The target is a DUF4936 family protein from Oxalobacteraceae. The site of interest combines helix surfaces, parts of strands and a loop, and the binder is an antibody Fv with a heavy and a light chain.

Target sequence: MDLYIYYRVGTAQAISLFGKIKGVQAMLQARLGIAGALKRRPGEQDGLQTWMEIYPDIPPAQADAFSRTLAQALADCGAADLISGERHVEQFEDVAPCA

Starting antibody: VH: EVQLQQSGAELVKPGASVKLSCKASGYKSGNFRNHWVKQRPGRGLEWIGRIYSSYGFTKYNEKFKSKATLTVDKPSSTAYMQLSSLTSEDSAVYYCARRDNEDDDKYYYWGQGTTLTVSS VL: QAVVTQESALTTSPGETVTLTCRSSTGAITDSHLANWVQEKPDHLFTGLIGGTSNRVPGVPARFSGSLIGNKAALTITGAQTEDEAIYFCALLHNGQLVFGGGTKLTVL

The predicted pose of the binder on its target:
């Protein structure tokens, strides 16, 4: 199960948010063995950037629990307060050969 | 326009519990964060804690961690604070301050306050 | 633990420009602290003025503006009015917590 999480962030908050996201990703990799990546859409619209967190290869039975653990860590460090709008969480799996 | 309506004044005895509420009107059914703040005369503002509506995640000022319990009912846009084991030190005006997740401007709306009096 | 410091009192006159400041013990205030300004008038009337450093709450008069000046957050009242006599609090976001300053009593004579 791959987890794709996107949201907007103001350019004025971007540097601080980057540090907080990377810190949480490193902590979760150390504790849970789940690697994360962070990408953004090129450019900005109305002073807002669109960022994407990517967490590949999550056991399907643990995907909801991981998403909750991640959201809790981001709330605890204040990252959640820097994001504009909602965090949009999308779950994807490999397309089965018989699909 | 967002308006926050807090529950009415409370007069309670020491040792009791009380549950205060903060409801938004004109609020869209989105996620929000709600802070609770204590004010006593001459003592400024003390942050009690905050709750996110999107999982019920809480964070507390350590001073209030055994005193306050924050909950939320997202469908009604209502946040609650329960104060337990009340003493005279809990007599204060309590405010809620709220920002919804769609607020790109990052400002807070404030409720009118709830006066709590703990008296023997 | 962050300590937020404000002037305890300032005096101004109608029509004057006055600037209230807010400082953090942890260092320079940035746009990521999401500085907020709130006005307390008599009868415990709290009104949000500014959030996110400089964004005015809808309905707040244009004479109120927020900014960063040096290492501080600032609330500027351009052309103070007698009804602006109030206590003004700043709040900064530190690691998911709001940290309030002690408030500035503004007197308009």
């Amino acid at each position: 199960m791959d987890l794709y999480i996107y949201y907007r962030v103001g350019t004025a908050q971007a540097i601080s948010l980057f540090g907080k996201i990377k810190g949480v990703q490193a902590m979760l990799q150390a504790r849970l063995g789940i690697a994360g990546a962070l990408k953004r859409r090129p450019g900005e619209q109305d002073g807002l950037q669109t960022w994407m967190e990517i967490y590949p290869d999550i056991p399907p039975a643990q995907a909801d629990a991981f998403s909750r653990t991640l959201a809790q860590a981001l709330a605890d460090c204040g990252a959640a307060d820097l994001i504009s709008g909602e965090r949009h969480v999308e779950q994807f799996e490999d397309v089965a050969p018989c699909a | 326009e967002v308006q926050l309506q807090q529950s009415g004044a409370e007069l309670v005895k020491p040792g009791a519990s009380v549950k205060l509420s903060c409801k938004a009107s004109g609020y869209k059914s989105g996620n929000f964060r709600n802070h609770w703040v204590k004010q006593r005369p001459g003592r400024g503002l003390e942050w009690i804690g905050r709750i996110y509506s999107s999982y019920g995640f809480t964070k507390y000022n350590e001073k209030f961690k055994s005193k306050a319990t924050l909950t939320v009912d997202k469908p009604s846009s209502t946040a609650y604070m329960q104060l337990s084991s009340l003493t005279s030190e809990d007599s204060a005006v309590y405010y809620c301050a709220r920002r919804d997740n769609e607020d790109d401007d990052k400002y807070y709306y404030w409720g009118q306050g709830t006066t709590l009096t703990v008296s023997s | 633990q962050a300590v937020v410091t404000q002037e305890s009192a300032l005096t101004t006159s109608p029509g004057e420009t006055v600037t209230l400041t807010c400082r953090s013990s942890t260092g320079a205030i940035t746009d990521s602290h999401l500085a907020n300004w709130v006005q307390e008038k008599p009868d415990h009337l709290f009104t949000g003025l500014i959030g996110g450093t400089s964004n005015r709450v809808p309905g707040v008069p244009a004479r109120f503006s927020g900014s960063l000046i040096g290492n501080k957050a600032a609330l500027t009242i351009t052309g103070a009015q007698t009804e602006d006599e109030a206590i003004y609090f700043c709040a900064l976001l530190h690691n998911g917590q709001l940290v309030f300053g002690g408030g500035t009593k503004l007197t308009v004579l």

Residues are numbered sequentially along each chain, not by an antibody numbering scheme. On the target, the helical part of the site includes Ala12, Gln13, Arg68 and Ala80 to Leu82. The strands contribute Arg8 to Gly10 and Leu48, and the loop runs from Ile83 to Glu86.

Every structure and every verdict on binding here is a computed prediction, not a measurement. Each round makes one mutation in the parent sequence, meaning the best design so far, and compares the two.

The first round changes heavy asparagine 101 to lysine. In CDR-H3, this asparagine rests against target Glu86 and hydrogen bonds to it, while its backbone pairs with that of Gly85. The calculation strongly disfavors the mutation and finds no reliable pose. Lysine might seem a natural partner for glutamate, but the close fit to this loop probably suits a short, neutral amide better.

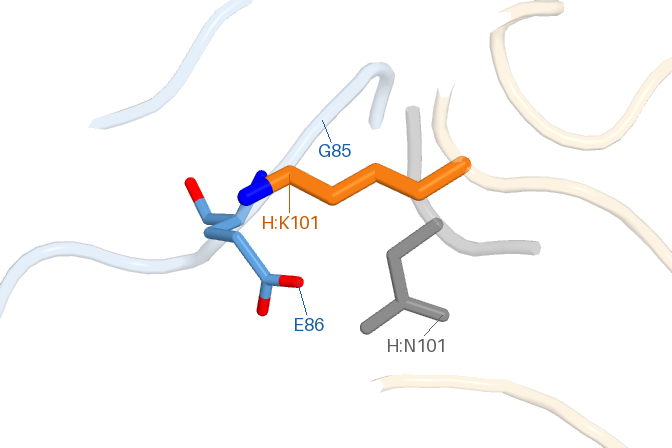
Heavy asparagine 101 to lysine, overlaid on the parent pose near target Gly85 and Glu86, with the old side chain gray, the new one orange and target residues blue. These views use one predicted model apiece and draw its polar contacts as dashes; the text counts only contacts that most of the models share.

Round two takes heavy arginine 33 to asparagine, at a CDR-H1 position that forms a salt bridge with target Asp81. This is heavily disfavored, and the complex can no longer be modelled with confidence. Asparagine lacks both the charge and the reach of arginine, either of which could matter.

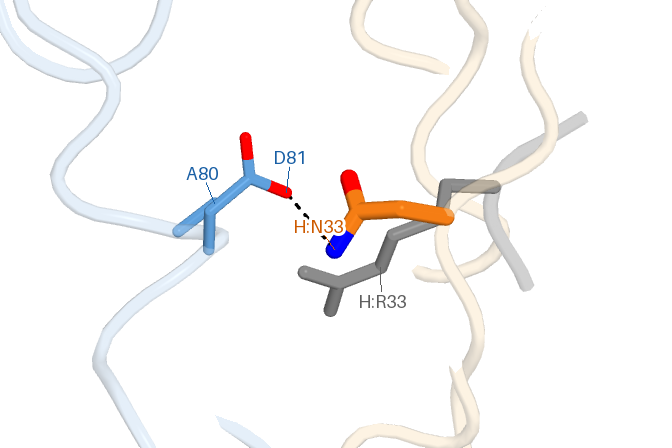
Heavy arginine 33 to asparagine, with target Ala80 and Asp81.

Next comes heavy arginine 99 to phenylalanine. The CDR-H3 arginine donates a hydrogen bond to the backbone of target Asp81. The variant falls far behind in the calculation, with its placement uncertain. A phenyl ring has no donor to offer a backbone carbonyl, which may explain the loss.

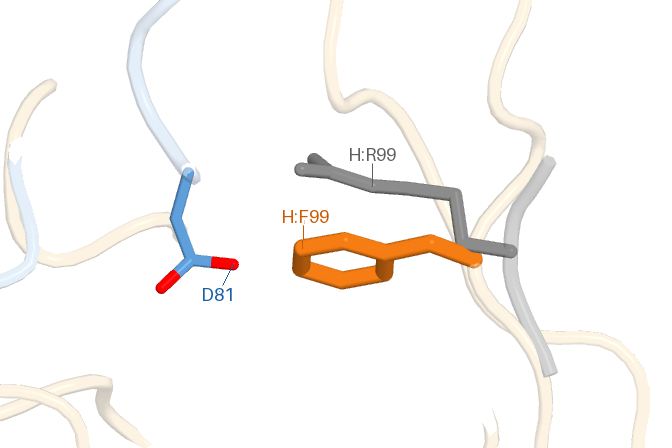
Heavy arginine 99 to phenylalanine, overlaid on the parent pose beside target Asp81.

In CDR-L1, round four changes light serine 32 to lysine. The serine only grazes target Ala12, Gln13, Ser16 and Leu82. The calculation comes down firmly against the lysine and yields no trustworthy complex. Such faint contacts do not explain the result, though there may be too little room for a long, charged side chain.

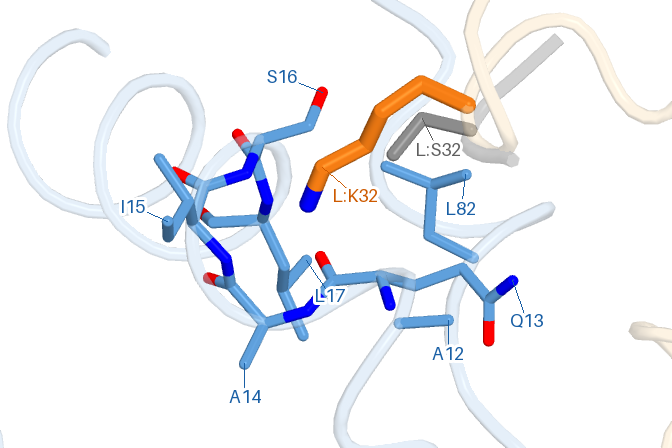
Light serine 32 to lysine, overlaid on the parent pose near target Ala12 to Leu17 and Leu82.

Heavy tyrosine 55 to tryptophan follows in CDR-H2. The tyrosine lies against target Arg68 and Ala71, with a backbone hydrogen bond to Arg68. Tryptophan is strongly disfavored, leaving no dependable pose. It keeps the aromatic character, so its larger ring system may simply fit this helix surface poorly.

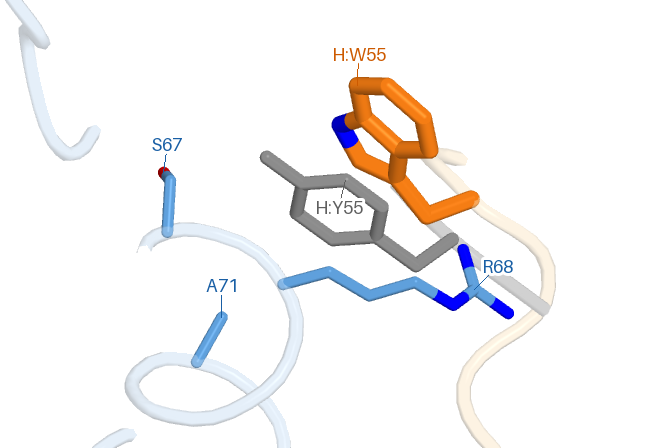
Heavy tyrosine 55 to tryptophan, overlaid on the parent pose with target Ser67, Arg68 and Ala71.

Round six changes heavy tyrosine 52 to arginine. This CDR-H2 tyrosine covers target Ala75 and Ala80 and hydrogen bonds to Asp81. The mutation is disfavored by a wide margin, and no convincing arrangement emerges. Arginine could in principle pair with the aspartate, but it is probably a poor substitute for a ring lying over alanine methyl groups.

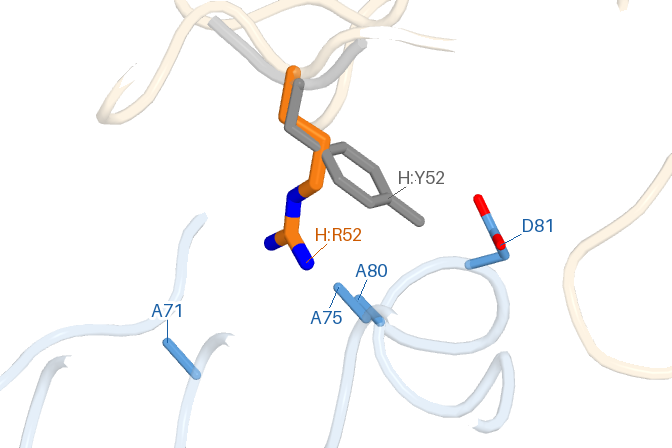
Heavy tyrosine 52 to arginine, overlaid on the parent pose with target Ala71, Ala75, Ala80 and Asp81.

Nearby, round seven changes heavy phenylalanine 57 to arginine. The phenylalanine sits along a target helix, touching Arg68, Ala71, Gln72 and Ala75. The calculation sharply disfavors the change and cannot settle on a pose. Lost nonpolar packing is a likely cause, perhaps compounded by a positive charge close to target Arg68.

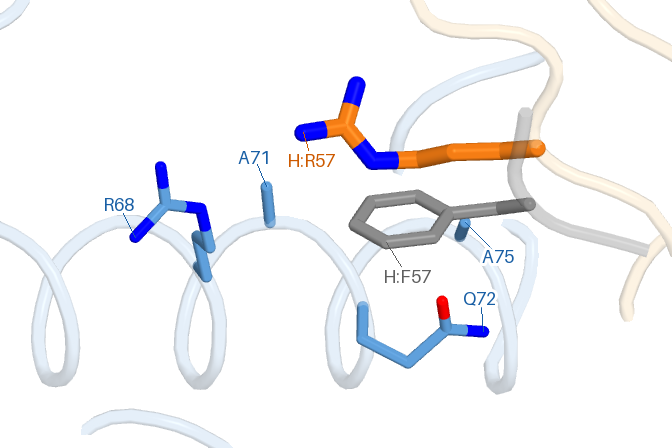
Heavy phenylalanine 57 to arginine, with target Arg68, Ala71, Gln72 and Ala75.

Round eight turns light leucine 34 to glutamate. In CDR-L1, the leucine nestles against target Gln13 and Leu82. Glutamate is greatly disfavored, with no credible binding mode predicted. A carboxylate is costly to bury against a leucine, and neighboring target Asp81 may repel it.

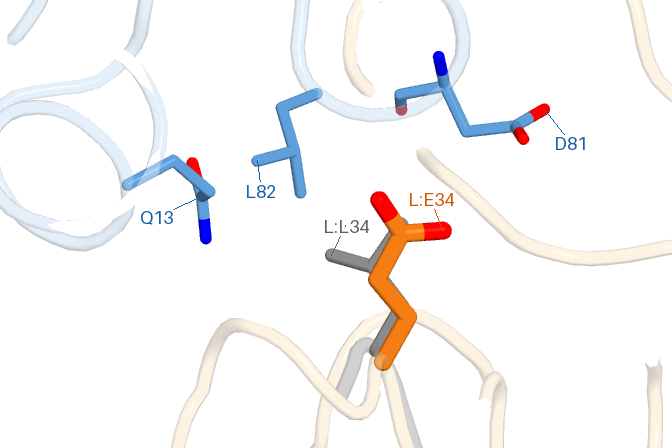
Light leucine 34 to glutamate, overlaid on the parent pose with target Gln13, Asp81 and Leu82.

Round nine changes heavy aspartate 104 to tyrosine, at a CDR-H3 position that forms a salt bridge with target Arg8. The calculation strongly favors this mutation, and the variant becomes the parent sequence. The salt bridge is gone, but the ring now lies against target Leu48, Ser84 and Gly85. Broad packing on this patch appears to be worth more than the ion pair, whose benefit may have been offset by the cost of shedding water.

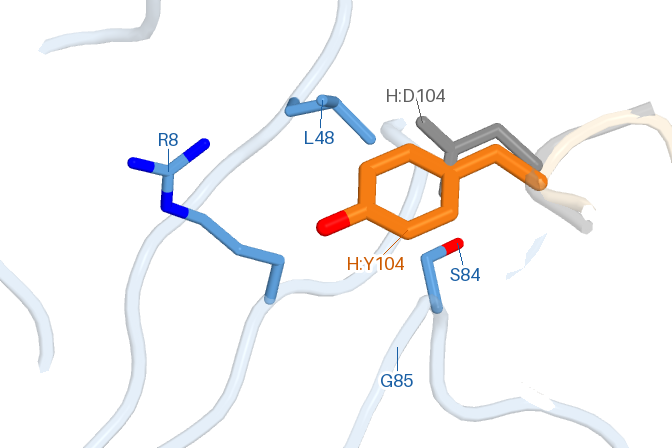
Heavy aspartate 104 to tyrosine, with target Arg8, Leu48, Ser84 and Gly85.

Round ten tries light aspartate 31 to glutamate. This CDR-L1 residue touches target Ala12 and uses its backbone to hydrogen bond to Gln13. The calculation is essentially indifferent, so the parent sequence stays. Glutamate makes the same contacts, as is plausible when the hydrogen bond does not involve the side chain.

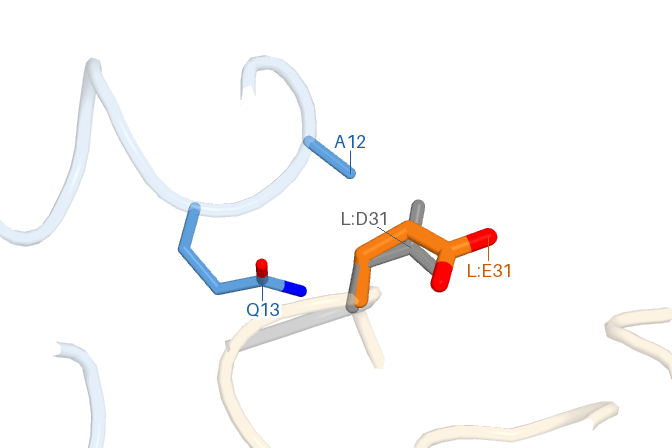
Light aspartate 31 to glutamate, with target Ala12 and Gln13.

The mutation in round eleven is light asparagine 95 to aspartate, where the CDR-L3 amide hydrogen bonds to target Lys20. It is neither favored nor disfavored, and is not carried forward. The hydrogen bond becomes a salt bridge, and heavy Glu102 no longer sits close to the like charge of target Glu86. Both look helpful, so the contacts do not explain the tie, although water may screen these charges.

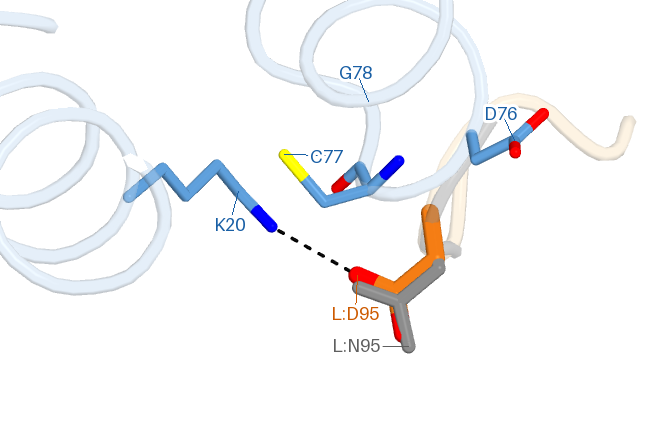
Light asparagine 95 to aspartate, with target Lys20, Asp76, Cys77 and Gly78.

Round twelve changes heavy arginine 33 to alanine, removing the side chain that pairs with target Asp81. The calculation disfavors it. Alanine makes no lasting contact with the target. Heavy Tyr52 and Arg99 gain packing against Asp81, but hydrogen bonds are lost from heavy Arg99 to the Asp81 backbone and from heavy Asn31 and Asn101 to target Glu86. Taken with the asparagine variant, this suggests that the long arginine also steadies neighboring contacts.

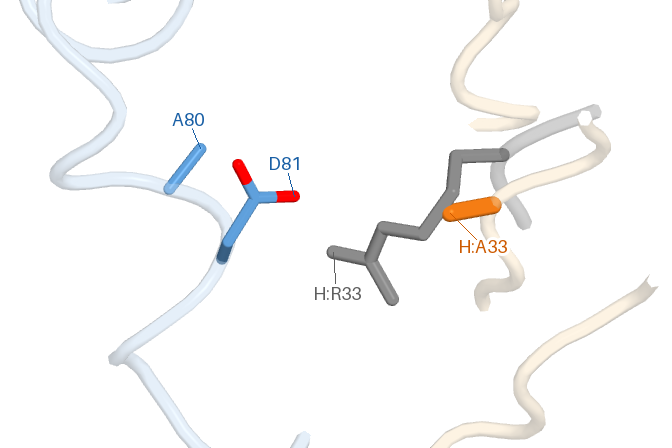
Heavy arginine 33 to alanine, with target Ala80 and Asp81.

Round thirteen takes heavy arginine 99 to histidine. In the current parent sequence, the arginine both hydrogen bonds to the backbone of target Asp81 and forms a salt bridge with its side chain. Histidine is disfavored. It holds no consistent contact with the target, and relief of the close approach between heavy Glu102 and target Glu86 does not compensate. Like phenylalanine, it probably lacks the reach and charge needed here.

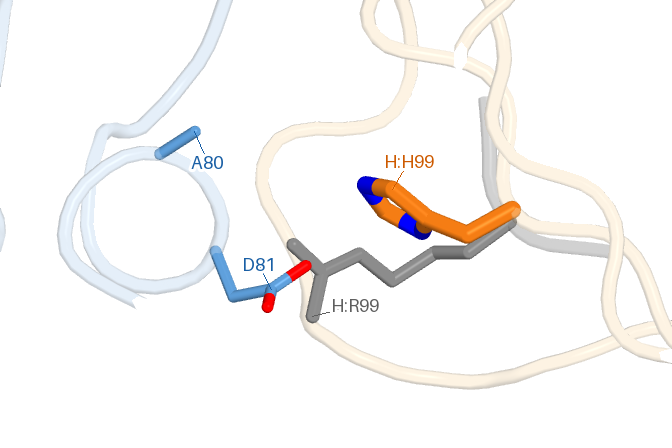
Heavy arginine 99 to histidine, with target Ala80 and Asp81.

Round fourteen changes heavy lysine 106 to tyrosine. The CDR-H3 lysine hydrogen bonds to target Ser84 and the backbone of Ile83. This mutation is favored by the calculation and joins heavy Tyr104 in the parent sequence. The new tyrosine fits against target Gly10, Gln13, Leu82 and Ser84 and hydrogen bonds to the backbones of Gly10 and Leu82. It probably succeeds by filling space while still satisfying polar groups.

The surroundings adjust too. Heavy Arg99 gains a hydrogen bond to the target Ile83 backbone, heavy Tyr104 now touches target Arg8, and heavy Asn101 shifts its backbone pairing from target Gly85 to Glu86. Heavy Lys59 loses its bond to the target Asp76 backbone, and heavy Glu102 is no longer near target Glu86.

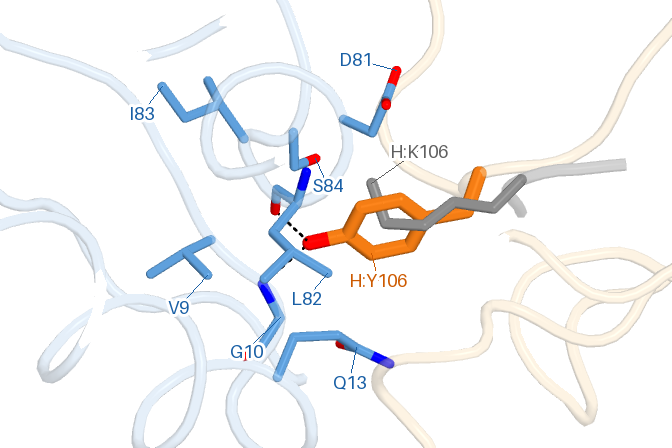
Heavy lysine 106 to tyrosine, with target Val9, Gly10, Gln13 and Asp81 to Ser84.

Round fifteen tests heavy asparagine 101 to lysine in this new background. The asparagine now lies against target Gly85 and Glu86, hydrogen bonding to Glu86 and pairing with its backbone. The calculation disfavors the mutation, though less severely than in round one. Lysine only brushes those residues, and a new hydrogen bond from heavy Arg33 to the target Gly85 backbone does not make up the difference. Again, fit seems to matter more than opposite charge.

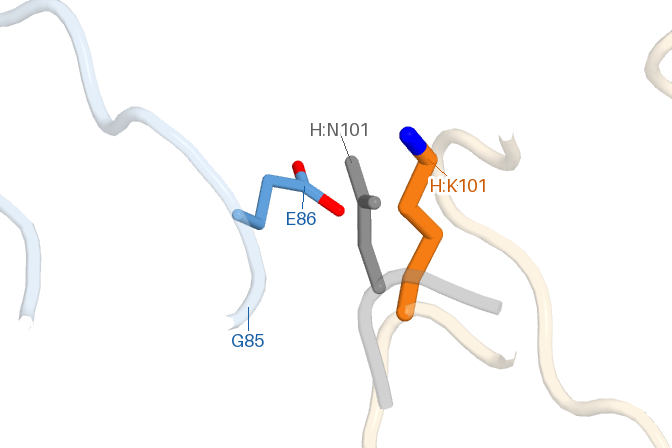
Heavy asparagine 101 to lysine, with target Gly85 and Glu86.

The best design overall carries heavy aspartate 104 to tyrosine and heavy lysine 106 to tyrosine, with the light chain unchanged. The calculation favors it strongly over the start and models its interface with confidence.

Final antibody: VH: EVQLQQSGAELVKPGASVKLSCKASGYKSGNFRNHWVKQRPGRGLEWIGRIYSSYGFTKYNEKFKSKATLTVDKPSSTAYMQLSSLTSEDSAVYYCARRDNEDYDYYYYWGQGTTLTVSS VL: QAVVTQESALTTSPGETVTLTCRSSTGAITDSHLANWVQEKPDHLFTGLIGGTSNRVPGVPARFSGSLIGNKAALTITGAQTEDEAIYFCALLHNGQLVFGGGTKLTVL

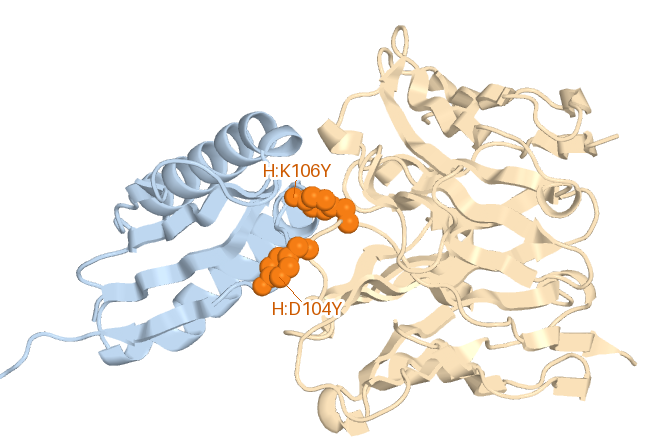
The whole final complex, with the target pale blue, the antibody pale orange and the side chains that differ from the start as orange spheres.

For this target, the predictions favor a binder that grips Ala80 through Glu86 with hydrogen bonds, many to the backbone, and covers the adjoining surfaces with aromatic rings. Tyrosine is preferred to the original charged residues at heavy 104, over target Arg8, Leu48, Ser84 and Gly85, and at heavy 106, between target Gly10 and Leu82. Arginines suit heavy 33 and 99, which in the final model reach the target backbone at Ala80, Asp81 and Ile83. The short amide of heavy Asn101 suits target Glu86, which heavy Asn31 also contacts. Heavy Tyr52, Tyr55 and Phe57 supply rings for the alanine-rich helical surface, and light Leu34 provides a nonpolar partner for target Leu82.

The predictions argue against shortening either arginine, enlarging heavy 55 to tryptophan, or placing the tested charges at heavy 52, 57 and 101 or light 32 and 34. Conservative changes at light 31 and 95 are tolerated without predicted gain. A nearby opposite charge is not enough reason for a mutation here, since the computed gains come from side chains that fit the surface while preserving the hydrogen bond network along the loop.